# Side-chain swaps in an antibody Fv against immunity protein 51

The binder covered a surface of immunity protein 51 of a polymorphic toxin system made up of an exposed helix, the acidic loop following it and a neighbouring aromatic patch.

Target sequence: MTRLFLVKDGETELWVAALVDEDVWTYVGNTGKFHRNEGARHDYYFLNELEYVEIGIAEAQRLIRAGVGKVDEAEFPDSVQRWQQDTEPMDAEVVFASMAADLA

Starting antibody Fv: VH: EVQLVQSGAEVKKPGESLKISCKGSGYTSENDLFGWVRQMPGKGLEWMGDILLNYGETTYSEKFKVQVTISADKSISTAYLQWSSLKASDTAMYYCARRTIFRTGGKRIYYYYWGQGTLVTVSS VL: DIVMTQTPLSLSVTPGQPASISCRSSQSPNPFLFQPGLHWYLQKPGQSPQLLIYKTSNRYSGVPDRFSGSGSGTDFTLKISRVEAEDVGVYYCSQRFSYTKTFGQGTKVEIK

All structures and changes in binding were predicted computationally, and none was confirmed by measurement. Numbering is sequential along each chain rather than by an antibody scheme. Each mutant was built on and compared with the baseline, the best design up to that point.

## Heavy-chain N31K with light-chain Q27Y, F34Y and K55S

Predicted target engagement was comparable to the baseline, which was retained. In a shifted pose, light-chain Y27 gained packing along target E75 to D78, whereas light-chain Y34 kept only W15 from the phenylalanine's hydrophobic contacts. Light-chain S55 replaced a salt bridge to target D9 with a hydrogen bond, and heavy-chain K31 bonded to the backbone of target Y45 instead of N48. Gains and losses may have cancelled.

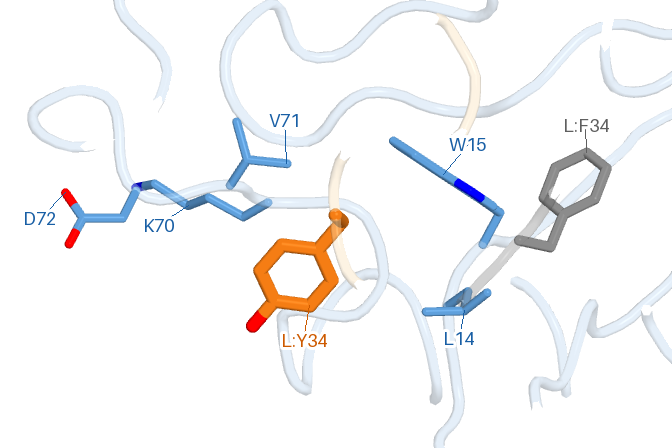
Light-chain F34Y near target L14, W15 and V71, with the old side chain gray, the new one orange and target residues blue. Each close-up shows one of several predicted models, with close polar atoms joined by dashes; the text counts only contacts that most of the models share.

## Heavy-chain N31D, R99P and Y110N with light-chain F34S

This mutant was modelled to bind far worse and could not be placed reliably. The swaps removed the heavy-chain R99 salt bridge and Y110 packing at target E49, along with light-chain F34 packing on target V7, W15, A40 and L50. Heavy-chain D31 also added negative charge near the acidic loop. Their separate effects were unresolved.

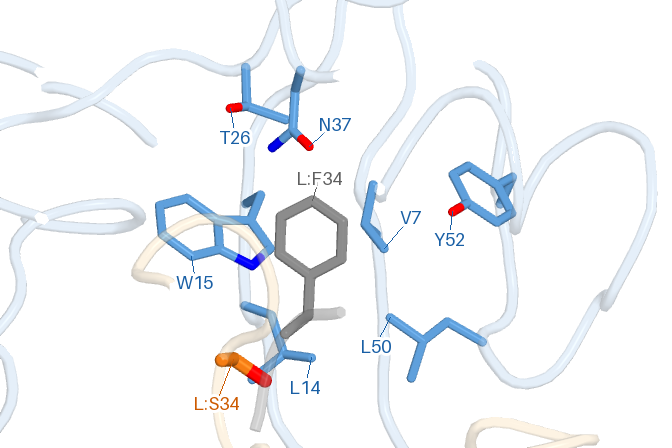
Light-chain F34S laid onto the earlier pose, near target V7, W15 and L50.

## Heavy-chain Y110N

This swap alone was expected to bind less tightly than the baseline. The tyrosine had lain against target E49 and hydrogen-bonded to its backbone. No dependable pose emerged for the mutant, but asparagine was probably too short to do the same.

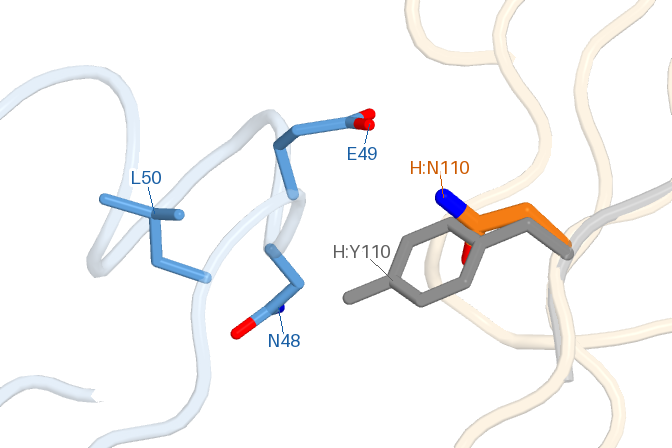
Heavy-chain Y110N laid onto the earlier pose, beside target N48, E49 and L50.

## Light-chain Q35Y

Predicted affinity was about maintained, and the swap was not kept. The glutamine had only grazed target D9 and L14, while the tyrosine rested against D43, L47 and E49. The contacts did not explain why this extra packing brought no benefit.

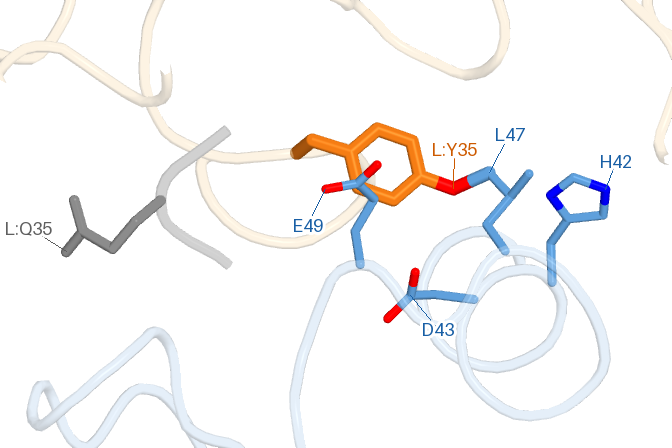
Light-chain Q35Y with target D43, L47 and E49.

## Heavy-chain R99M

The computed verdict was detrimental. Methionine still lay against target E49 but lost the arginine's salt bridge to it and the hydrogen bond to the L47 backbone. Heavy-chain R108 also lost contacts with target N48 and E51. Packing alone apparently could not replace a charged hydrogen-bond donor here.

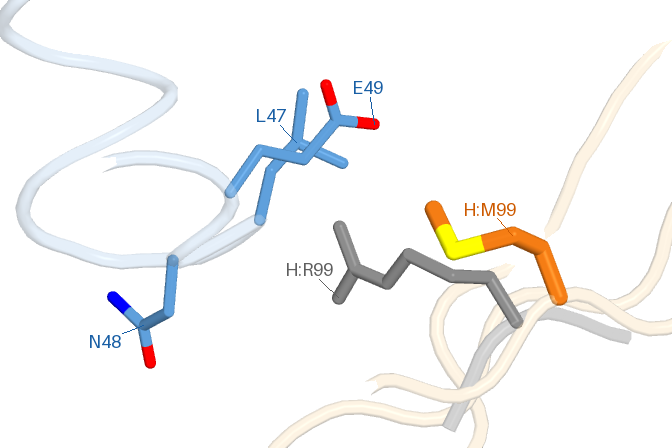
Heavy-chain R99M beside target L47, N48 and E49.

## Heavy-chain Y112R with light-chain F32A, F34W and K55Y

Predicted engagement was greatly reduced, and the pose was uncertain. The swaps removed the light-chain K55 salt bridge to target D9 and the light-chain F32 ring that had met target N37 and W83. They also enlarged light-chain F34 and replaced heavy-chain Y112, a hydrogen-bond partner of target E49. No single swap could be blamed.

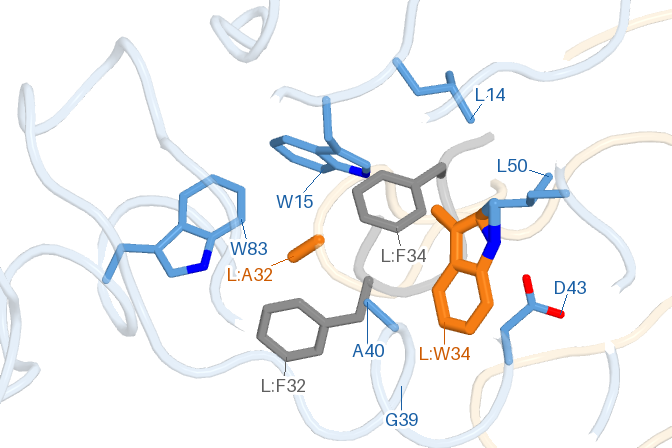
Light-chain F34W and F32A among target W15, A40, L50 and W83.

## Light-chain F32M

The modelled interface bound about as well as before, so the baseline stood. Methionine preserved packing on target W83, and a backbone hydrogen bond to N37 replaced the earlier packing there. An aromatic ring therefore seemed dispensable at this position.

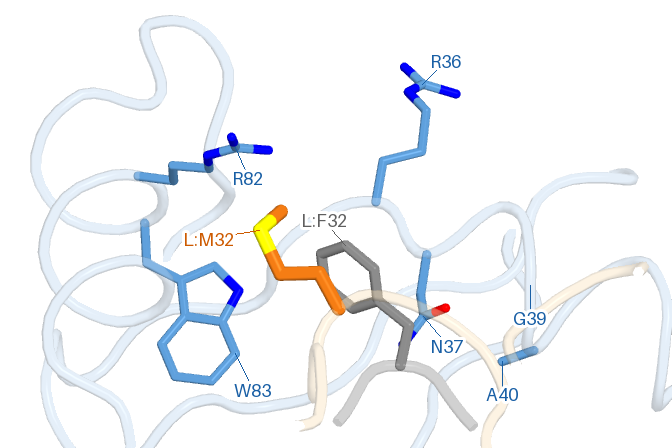
Light-chain F32M near target N37 and W83.

## Light-chain S98I

This mutant was expected to bind more tightly and became the baseline. Serine had made no persistent contact, whereas isoleucine settled against target E38 and G39. Because glycine leaves a helix surface exposed, a branched nonpolar side chain plausibly fitted well there. Elsewhere, heavy-chain L52 gained contact with target N48, and light-chain F34 with target E49.

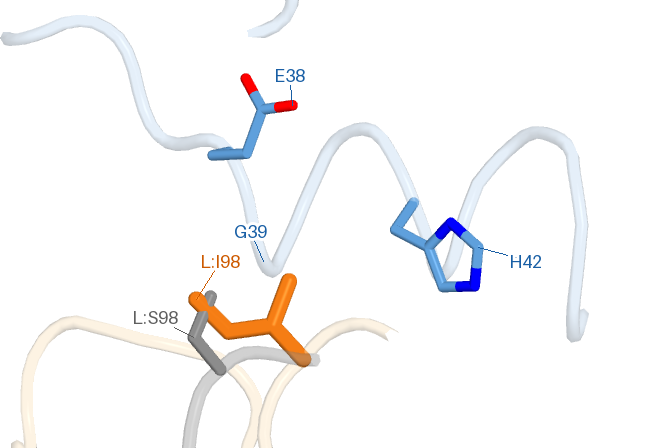
Light-chain S98I beside target E38, G39 and H42.

## Heavy-chain R99K and T104R with light-chain P31D and I98V

Predicted affinity decreased. Heavy-chain K99 preserved the arginine's polar contacts, light-chain V98 still covered target E38 and G39, and heavy-chain position 104 still lacked a steady partner. Light-chain D31 exchanged the proline's packing on target V71 and F76 for a salt bridge to R82. The pose moved, and heavy-chain T59 lost its hydrogen bond to target H42. Lost nonpolar packing was a possible cause, though not an isolated one.

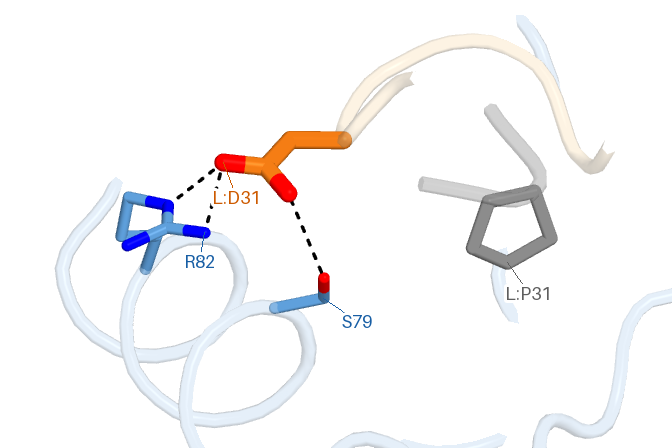
Light-chain P31D with target S79 and R82.

## Heavy-chain R99N and R108I with light-chain F32H and K55N

These swaps were computed to be strongly detrimental, and no reliable pose was found. Heavy-chain R99 and R108 and light-chain K55 had supplied positive charge around target D9, E49 and E51, and all became neutral. Light-chain F32, by then nestled among target V28, V71, V80 and W83, became more polar. The loss of complementary charge probably contributed.

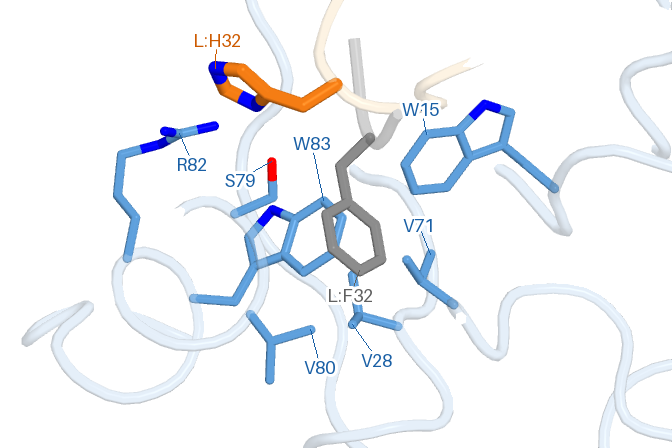
Light-chain F32H among target V28, V71, V80 and W83.

## Heavy-chain E57L and Y110R with light-chain N30D and F34G

Modelled engagement was comparable to the baseline, and the swaps were not carried forward. Heavy-chain R110 kept the hydrogen bond to the target E49 backbone and added salt bridges to D9 and E49, suggesting that a long donor could stand in for tyrosine. Heavy-chain L57 still met target F46, and light-chain position 30 remained peripheral. The pose shifted, and light-chain G34 gave up broad packing on the helix and acidic loop, perhaps offsetting the new salt bridges.

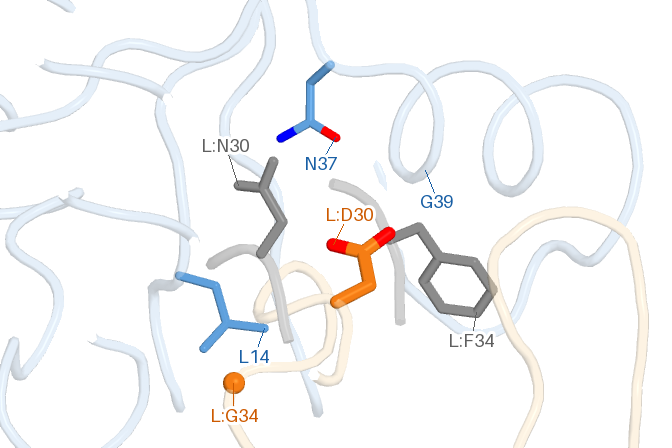
Light-chain F34G and N30D near target L14, N37 and G39.

## Heavy-chain N31S with light-chain F32G, F34G and F97Q

This mutant was predicted to bind better and became the baseline. Light-chain positions 32 and 34 lost extensive packing, but G32 formed a backbone hydrogen bond to target W15. In the same CDR-L1 loop, S28 gained contacts with target P77 and D78, P29 met target F76, and P31 now lay against target W15, V71, F76, S79 and W83. The glycines may have let the loop settle onto the aromatic patch. Heavy-chain S31 only brushed target N48, where asparagine had packed, and light-chain position 97 had no lasting contact before or after. The gain could not be assigned to one swap.

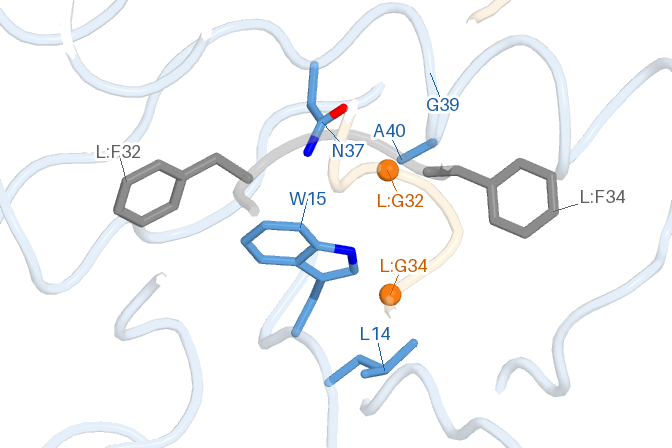
Light-chain F32G and F34G near target L14, W15 and N37.

## Light-chain P31N

This mutant was expected to bind far less tightly. Asparagine lost the proline's packing across the aromatic patch and only skimmed target N37 and G39. Heavy-chain T59 also came away from target H42. Proline probably provided both a compact nonpolar surface and a backbone restraint that positioned the loop.

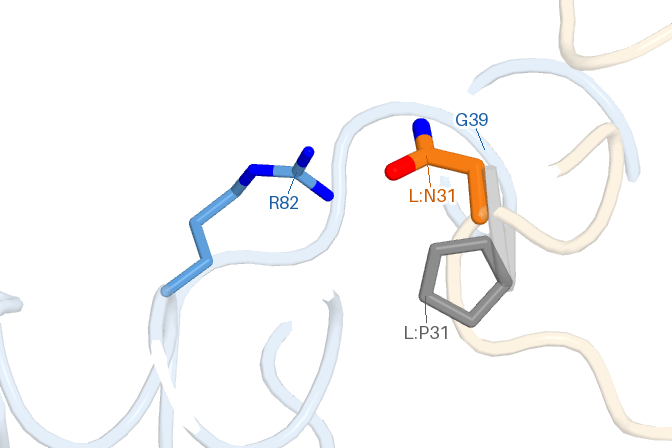
Light-chain P31N with target G39 and R82.

## Heavy-chain R103Y

Computed affinity decreased. The arginine had formed a salt bridge with target E51, whereas tyrosine found no stable partner. This again suggested a preference for positive charge along the acidic stretch.

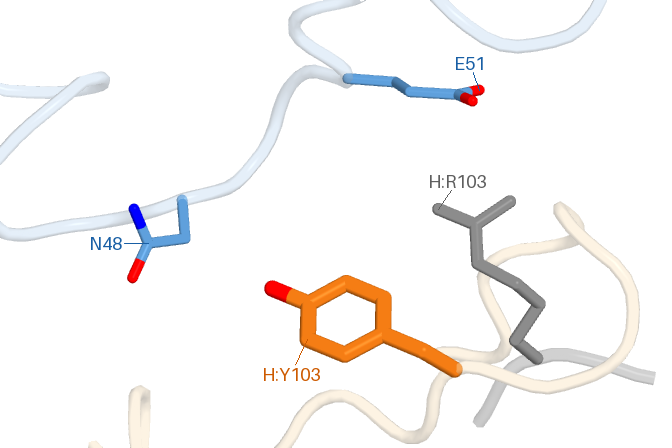
Heavy-chain R103Y near target N48 and E51.

## Light-chain P29L, P31N, G32F and P36Y

The predicted effect was strongly detrimental. Light-chain L29 and N31 lost the prolines' packing on the aromatic patch, and F32 lost the backbone hydrogen bond to target W15. In an altered pose, light-chain Y36 reached target D43, L47, E49 and L50, where proline had made only marginal contact elsewhere, but this did not compensate. P31N had been very damaging alone, so the cost of the other swaps remained unclear.

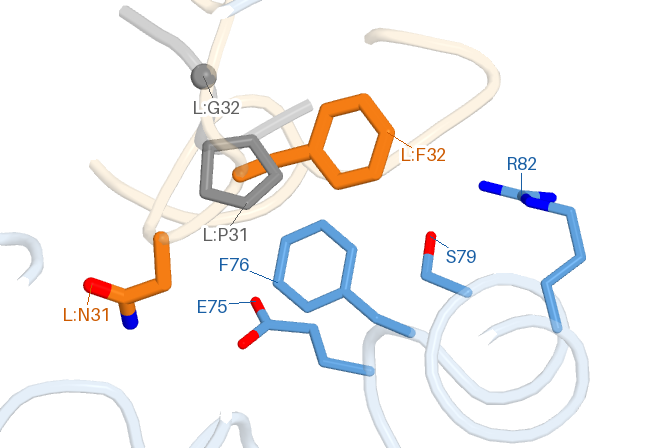
Light-chain P31N and G32F with target E75, F76, S79 and R82.

## Final design

The best design carried light-chain S98I together with heavy-chain N31S and light-chain F32G, F34G and F97Q. It was predicted to bind far better than the starting Fv, with a confidently modelled interface.

Final sequence: VH: EVQLVQSGAEVKKPGESLKISCKGSGYTSESDLFGWVRQMPGKGLEWMGDILLNYGETTYSEKFKVQVTISADKSISTAYLQWSSLKASDTAMYYCARRTIFRTGGKRIYYYYWGQGTLVTVSS VL: DIVMTQTPLSLSVTPGQPASISCRSSQSPNPGLGQPGLHWYLQKPGQSPQLLIYKTSNRYSGVPDRFSGSGSGTDFTLKISRVEAEDVGVYYCSQRQIYTKTFGQGTKVEIK

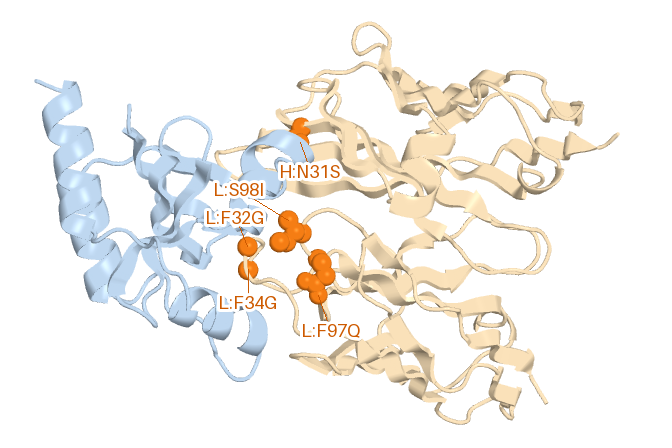
The whole final complex, with the target pale blue, the binder pale orange and side chains that differ from the start as orange spheres.

## What the predictions favored

Along target L47 to E51, the predictions favored long, positively charged hydrogen-bond donors. Single swaps supported heavy-chain R99 and R103, and heavy-chain R108 bonded to the backbone of the same stretch. Heavy-chain position 110 appeared to need enough reach to engage target E49, as tyrosine did and arginine did in a combined mutant. Light-chain K55 paired with target D9.

At the aromatic patch of target W15, F76 and W83, they favored light-chain P31, in a loop that did best with glycines at positions 32 and 34. On the helix, they favored a branched nonpolar side chain, light-chain I98, over target E38 and G39, while heavy-chain T59 and light-chain Y99 contacted target H42.

The predictions argued against neutralizing heavy-chain R99 or R103, shortening heavy-chain Y110, or putting a polar residue in place of light-chain P31. Extra tyrosines in CDR-L1 added contacts, but no mutant carrying one improved predicted binding.